Nanobody variants against a Salinisphaera nucleotidyltransferase family protein

The target was a nucleotidyltransferase family protein from unclassified Salinisphaera: MIRADYNPYMHALIENNRRAIAELCRRHRVHRLEVFGSLLRDDFDARDSDVDLIVEFEQDAAHSFENYLALKESLEHLFERSVDLIEPRTIRNRRLRHYIEQSKSSVYDAA

The starting nanobody, numbered sequentially along its chain, was: DVQLQASGGGSVQAGGSLRLSCVASQNVSLRHSAGWYRQVPGSQRERVALIGSYSIRLAGSVEGRFTISRDNAKNSIYLQMNNLKPEDSAVYYCRARTRRVYWGQGTQVTVSS

Co-folded model of the target and the binder:
Amino acid sequence: MIRADYNPYMHALIENNRRAIAELCRRHRVHRLEVFGSLLRDDFDARDSDVDLIVEFEQDAAHSFENYLALKESLEHLFERSVDLIEPRTIRNRRLRHYIEQSKSSVYDAA
Amino acid sequence: DVQLQASGGGSVQAGGSLRLSCVASQNVSLRHSAGWYRQVPGSQRERVALIGSYSIRLAGSVEGRFTISRDNAKNSIYLQMNNLKPEDSAVYYCRARTRRVYWGQGTQVTVSS
């Protein structure tokens, strides 16, 4: 369940698509998928704003540029909007990392 | 009308640098997923560099040589290309994703050995 302090539109977008998200995550060997950033912007437009996701791949799928791109594009098709798909290892900014950790919520976890 | 305008291509000797620019019209935001692709005749377009709100991802073949950046005030993205190699020769296209996908018309980059 997405945290109650997330934007209601973002909440519905994730919850209404959980089955499809899980299938994409399985197909692309995702270990964990999390959403963040529902409180980021005063100019948030629920119809046009990004879906911001943190992705961790299974070890055997890590560093595959093509797998990353395929997942990103599939999620963009599913959500009909831009998806920012961020791997934890690429986050250099300490303020951003702290913000993500404070605001993230689980979307998918492999068992 | 062209919604994305790419420019900055040209001819350069190997080892040289070029900076590509892509300006979007006011009805197409580059604040979301945007990026640079390239194509050599007879091949499919390949992804070179992607920029999102929080992420940057570069193809391995250009990592350490190319840098992607964005200027939201100018509704523009840039590709700084350093240490250019003959295999970087291609038509470079910018792409933006909103609810739809938009492509620029491309700009030719030619690197002489």

Every structure and every effect on binding described here was predicted by computer, and none was measured.

The first variant changed the binder's serine 33 to aspartate in CDR1, where the serine hydrogen-bonded to target Lys72, Glu76 and, through its backbone, Ser82. After this mutation, the nanobody was predicted to bind as before, so the start remained the current lead. Asp33 bonded only to target Ser82 and sat near the like-charged Glu76. A new salt bridge from binder Arg97 to that glutamate may have compensated.

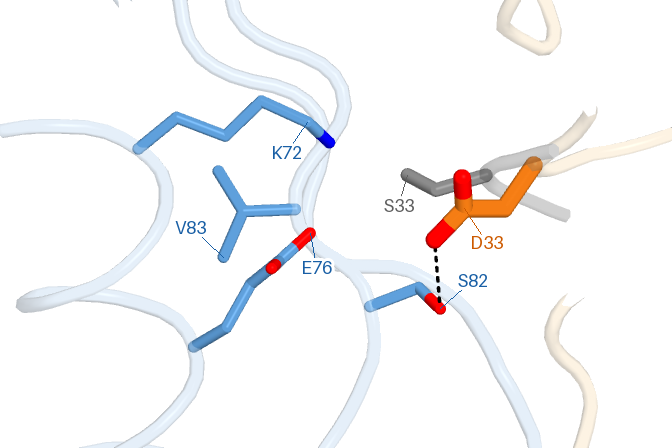
Serine 33 (gray) to aspartate (orange), with target Lys72, Glu76 and Ser82 in blue. Here and below, any dashes link polar atoms that lie close in one sampled model; only those that persist from model to model count as bonds in the text.

Next came leucine 58 to methionine in CDR2, at a residue that only grazed target Phe65. Predicted binding was flat against the current lead, and leucine stayed. Methionine made the same glancing contact, suggesting that neither side chain contributed much.

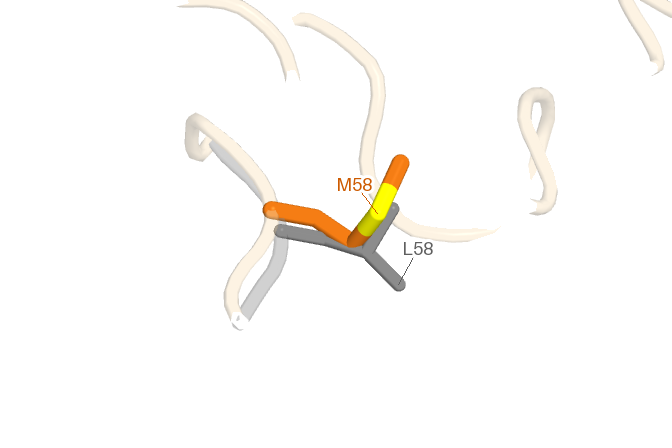
Leucine 58 to methionine, with no target residue near enough to draw.

Tyrosine 54 to histidine was paired with alanine 59 to leucine, both in CDR2. Tyr54 lay against target Phe36, Asp52, Ile86 and Leu96, with a backbone bond to Asp84, while Ala59 touched target Phe65. Modelled engagement persisted unchanged, and neither mutation was kept. His54 lost target Phe36 and Asp52, and Leu59 still met Phe65. New bonds from binder His32 and Arg99 to the target backbone perhaps offset the loss.

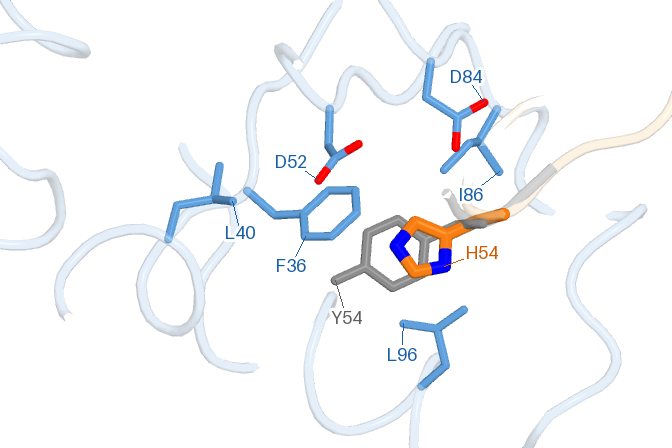
Tyrosine 54 to histidine, with target Phe36, Asp52, Ile86 and Leu96.

Glycine 52 to arginine altered a CDR2 residue that just brushed target Asp84. With arginine, the binder was predicted to grip far worse, and glycine was retained. No reliable bound arrangement emerged. A long side chain probably had no room so close to the target strand carrying Asp84.

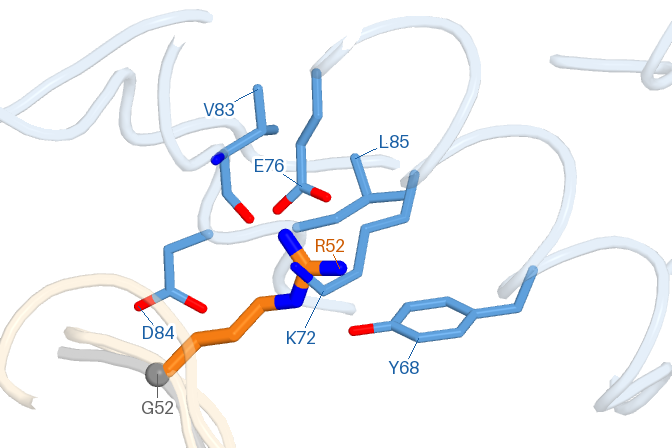
Glycine 52 to arginine, overlaid on the earlier pose, with target Tyr68, Lys72 and Asp84.

In CDR3, threonine 98 to leucine replaced a residue at the fringe of target Arg81 and Ser82. The model estimated that binding did not change, and the current lead stood. Leucine remained equally peripheral, and binder Arg99 lost a bond to the backbone of target Arg47 at no apparent cost.

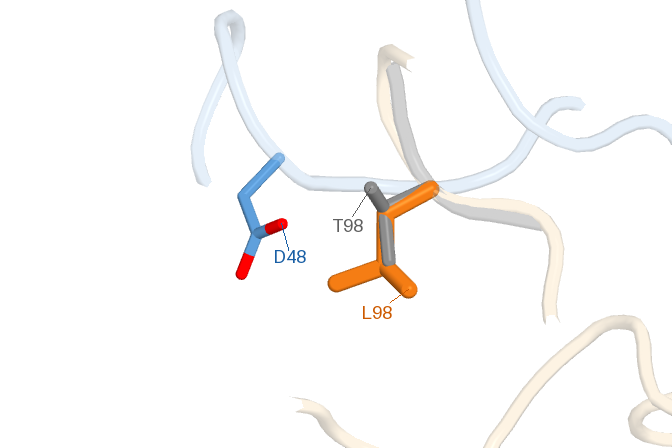
Threonine 98 to leucine, with target Asp48.

Arginine 31 to tyrosine in CDR1 came with serine 55 to arginine in CDR2. Arg31 had no consistent partner, whereas Ser55 hydrogen-bonded to target Asp84. After these mutations, the nanobody was expected to bind far more loosely, and both were dropped. The complex could not be modelled with confidence. Crowding by Arg55 was a plausible cause, but neither mutation was tested alone.

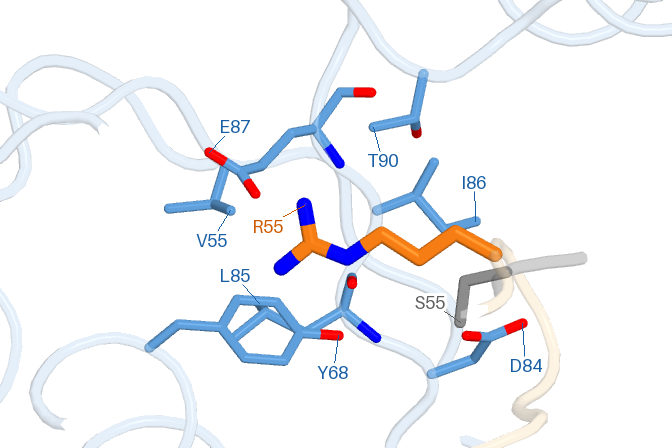
Serine 55 to arginine, overlaid on the earlier pose, with target Tyr68, Asp84 and Ile86.

Arginine 57 to lysine changed a CDR2 residue that rested on target Phe65 and Tyr68 and formed a salt bridge with Glu87, near the like-charged Arg89. Predicted binding went up, and this variant became the current lead. Lys57 kept the same partners. Binder His32 gained a bond to the backbone of target Asp48, while binder Arg99 lost its bond to target Arg47. Lysine may have fitted more comfortably, though the contacts did not clearly explain the gain.

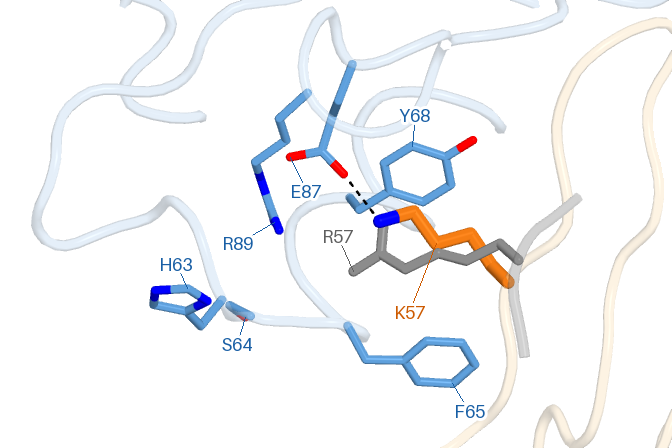
Arginine 57 to lysine, with target Phe65, Tyr68, Glu87 and Arg89.

On that background, serine 55 to isoleucine replaced the side chain bonded to target Asp84. Computed engagement held steady, so the mutation was not adopted. Ile55 leaned on target Tyr68 instead, and binder Leu50 and Arg95 picked up contacts with target Lys72 and Glu73, respectively. Added packing seemingly balanced the lost hydrogen bond.

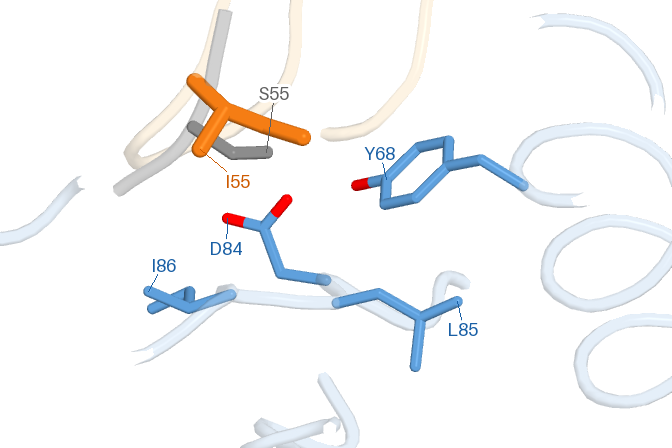
Serine 55 to isoleucine, with target Tyr68, Asp84, Leu85 and Ile86.

Lysine 57 to tryptophan was combined with leucine 58 to valine. The lysine contacted target Phe65, Tyr68 and Glu87, and the leucine skimmed Phe65. With this pair, the binder's predicted grip was far worse, and the current lead stayed. Trp57 retained only Phe65, Val58 made no lasting contact, and binder Tyr37, Arg47 and Leu50 each lost a contact with the target helix. The missing salt bridge and added bulk were likely causes, although valine may have contributed.

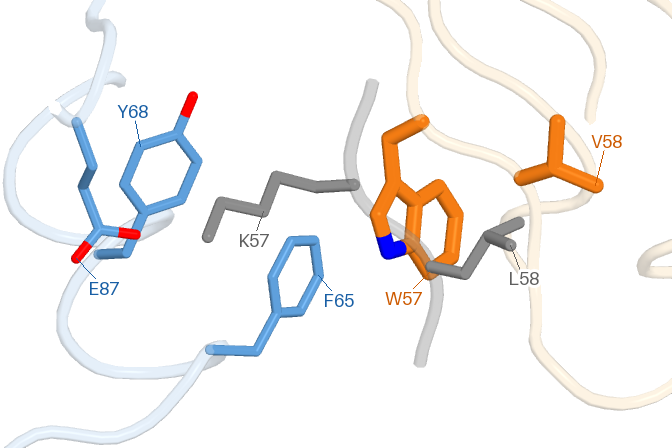
Lysine 57 to tryptophan and leucine 58 to valine, with target Phe65, Tyr68 and Glu87.

Another variant joined alanine 59 to glutamate with arginine 97 to asparagine. Ala59 touched target Phe65, while Arg97, in CDR3, lay against target Glu76 and Ser82 and bonded to the Glu76 backbone. The model estimated that the pair diminished binding, and it was set aside. Glu59 still met Phe65 and Asn97 bonded to Glu76, but binder Ser33 lost bonds to target Glu76, Ser82 and Val83. Shortening residue 97 may have unsettled that network, though its effect was not isolated.

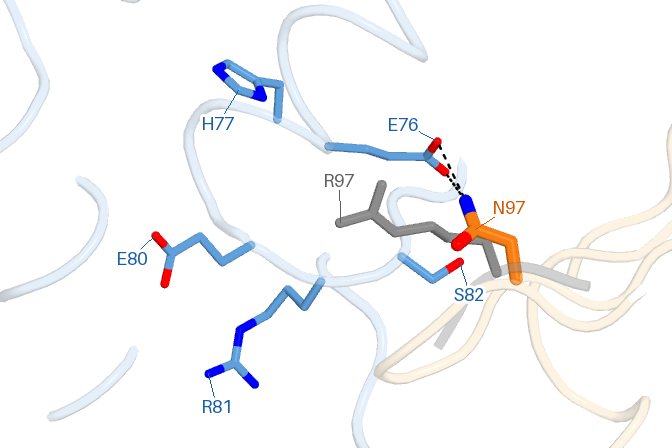
Arginine 97 to asparagine, with target Glu76, Arg81 and Ser82.

Leucine 50 to valine and tyrosine 54 to lysine were then made together in CDR2. Leu50 contacted target Leu69, and Tyr54 covered target Phe36, Asp52, Ile86 and Leu96. After both mutations, the nanobody was predicted to bind more tightly and became the current lead. Val50 touched target Leu69 and Lys72. Lys54 formed a salt bridge with target Asp52 while keeping Phe36, Ile86 and the backbone bond to Asp84. The new charge pair was a plausible explanation, but the credit could not be divided.

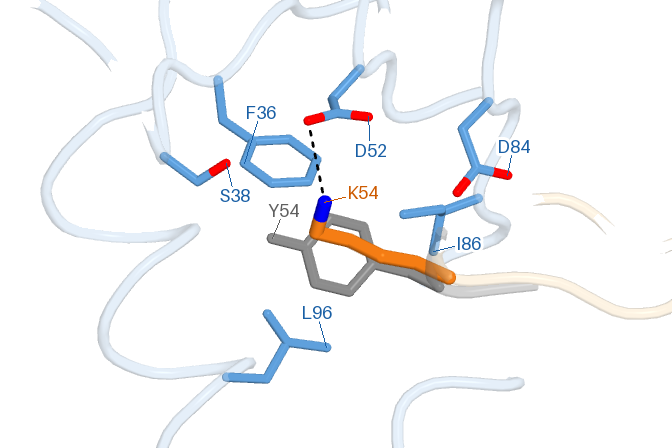
Tyrosine 54 to lysine, with target Phe36, Asp52, Asp84 and Ile86.

Arginine 97 to tyrosine followed, at a residue now lying along target Glu76, Arg81 and Ser82. Predicted binding was down against the current lead, so arginine stayed. Tyr97 preserved those contacts and added a bond to the Glu76 backbone, so lost packing did not explain the decline. Positive charge near target Glu76 and Glu80 may have mattered.

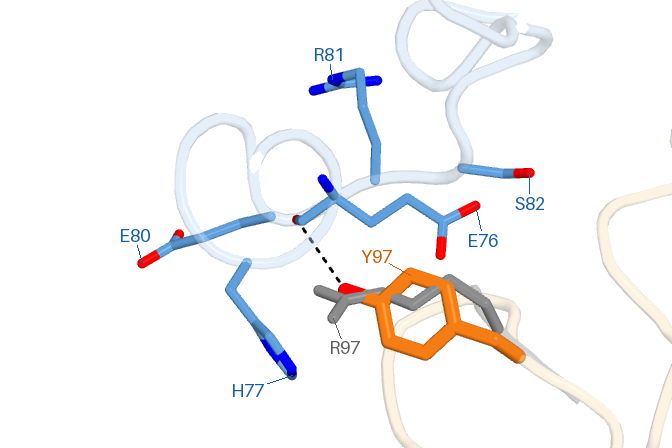
Arginine 97 to tyrosine, with target Glu76, Glu80, Arg81 and Ser82.

Serine 55 to isoleucine was tried again, now alongside Val50 and Lys54, with the serine still bonded to target Asp84. Modelled engagement intensified, making this the current lead. Ile55 only brushed target Tyr68, Lys72 and the strand from Asp84 to Ile86. Binder Ser33 regained a bond to target Ser82, while Lys54 lost target Phe36. These small shifts offered no clear explanation, but the earlier neutral result suggested that isoleucine's value depended on its neighbors.

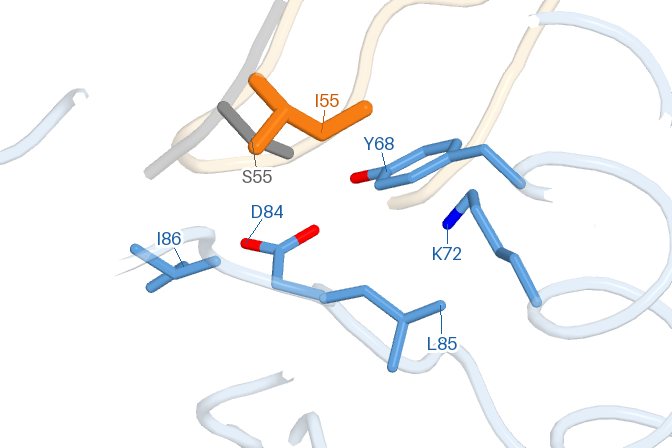
Serine 55 to isoleucine, with target Tyr68, Lys72, Asp84 and Ile86.

Glycine 52 to lysine was coupled with isoleucine 55 to valine, both at positions in light contact with the target strand around Asp84. With these mutations, the binder was expected to grip far worse, and neither was carried forward. The model could not place it reliably. The similar result with arginine pointed to crowding at position 52, without excluding a role for valine.

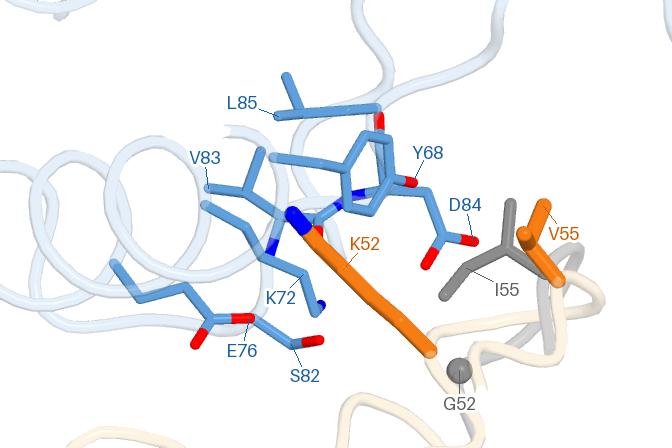
Glycine 52 to lysine and isoleucine 55 to valine, overlaid on the earlier pose, with target Tyr68, Lys72 and Asp84.

Serine 33 to asparagine accompanied lysine 54 to tyrosine. Ser33 bonded to target Lys72, Glu76 and Ser82, and Lys54 bridged to target Asp52. The model estimated that the pair greatly diminished binding, and the current lead was retained. Of the serine's bonds, Asn33 kept only that to Glu76, while Tyr54 recovered target Phe36 and Leu96 but gave up the salt bridge. Either polar loss could have contributed.

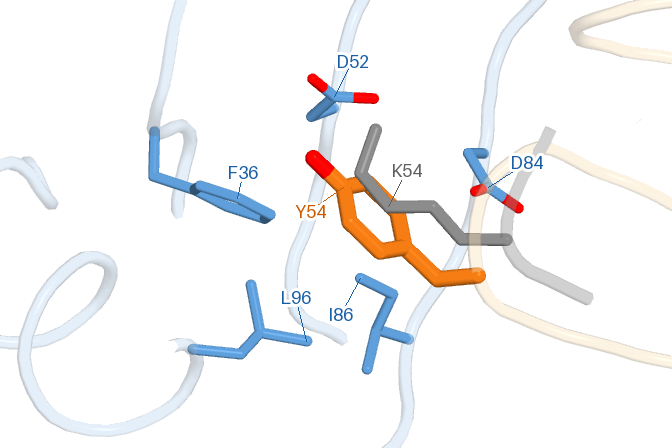
Lysine 54 to tyrosine, with target Phe36, Asp52, Ile86 and Leu96.

Arginine 97 to glutamate changed the side chain resting on target Glu76, Arg81 and Ser82. After this mutation, predicted binding was far looser, and arginine was kept. Glu97 sat against the like-charged Glu76, and binder Ser33 lost a bond to target Ser82. Repulsion was the likely reason, consistent with the milder decline for uncharged tyrosine.

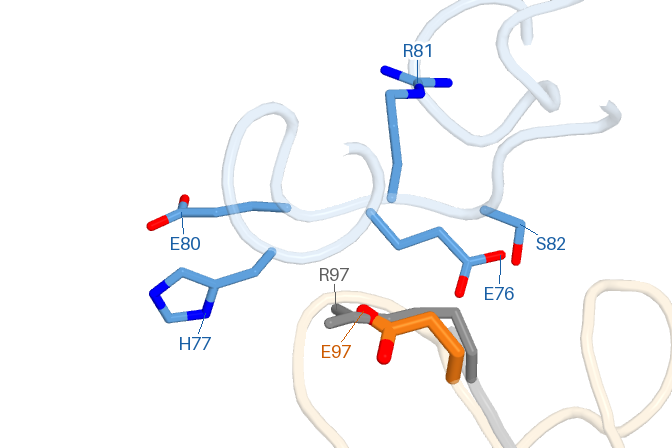
Arginine 97 to glutamate, with target Glu76, Glu80 and Ser82.

Serine 33 to glutamate was made with lysine 57 to leucine. The serine bonded to target Lys72, Glu76 and Ser82, and the lysine met target Phe65, Tyr68 and Glu87. Computed binding fell far below that of the current lead, which stayed. No dependable complex was available to inspect, but a longer acid beside target Glu76 and the removal of Glu87's charged partner were both possible causes.

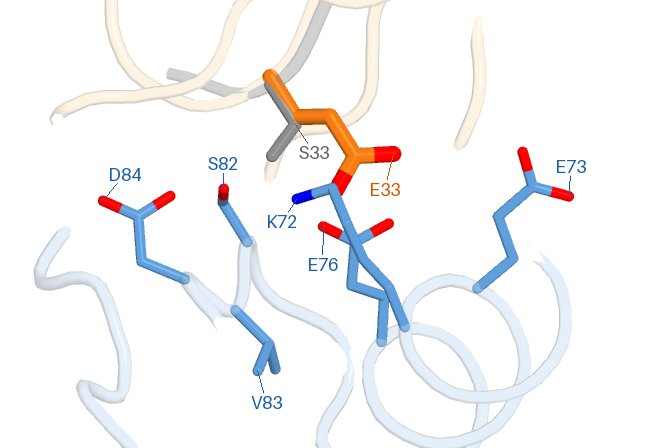
Serine 33 to glutamate, overlaid on the earlier pose, with target Lys72, Glu76 and Ser82.

Lysine 57 to tyrosine, made alone, replaced the side chain running past target Phe65 and Tyr68 to Glu87. Predicted engagement waned sharply, and lysine was retained. The variant's position on the target was uncertain. Like tryptophan and leucine, tyrosine could form no salt bridge, which suggested that this site needed positive charge.

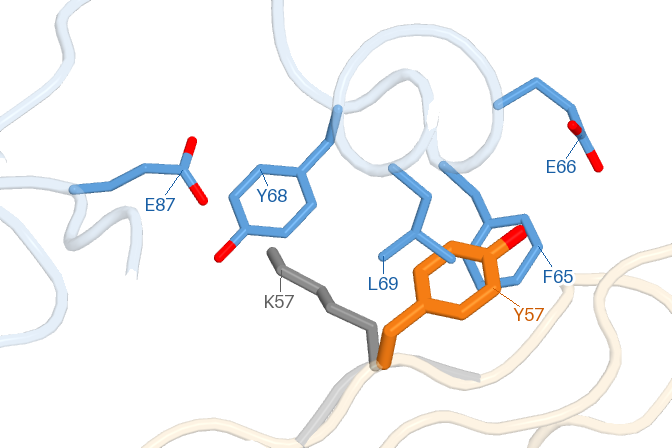
Lysine 57 to tyrosine, overlaid on the earlier pose, with target Phe65, Tyr68 and Glu87.

The best design carried Val50, Lys54, Ile55 and Lys57, had a confidently modelled interface, and was predicted to bind far better than the start: DVQLQASGGGSVQAGGSLRLSCVASQNVSLRHSAGWYRQVPGSQRERVAVIGSKIIKLAGSVEGRFTISRDNAKNSIYLQMNNLKPEDSAVYYCRARTRRVYWGQGTQVTVSS

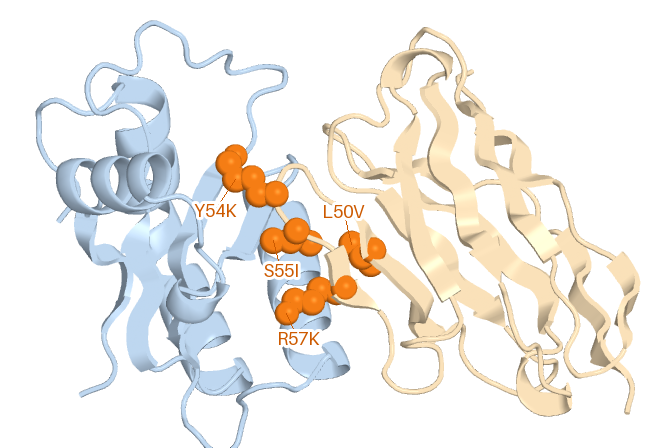
The final complex, with the target pale blue, the binder pale orange and the mutated side chains as orange spheres.

Overall, the predictions favored long, positive binder side chains beside the target's acids: Lys54 at Asp52, Lys57 at Glu87 and Arg97 at Glu76. They also favored a small polar residue at binder position 33, where serine bonded to target Lys72, Glu76 and Ser82. Binder His32 and Ser53 bonded to target Asp50, and the CDR2 backbone held target Asp84. Binder Tyr37, Arg47, Val50 and Ala59 covered the target helix bearing Phe65, Leu69 and Glu73. Isoleucine at 55 was favored only once Val50 and Lys54 were present, and the single mutations at 58 and 98 made little difference. The predictions argued against long side chains in place of Gly52, uncharged residues at 57, and loss of positive charge at 97, above all its replacement with an acid.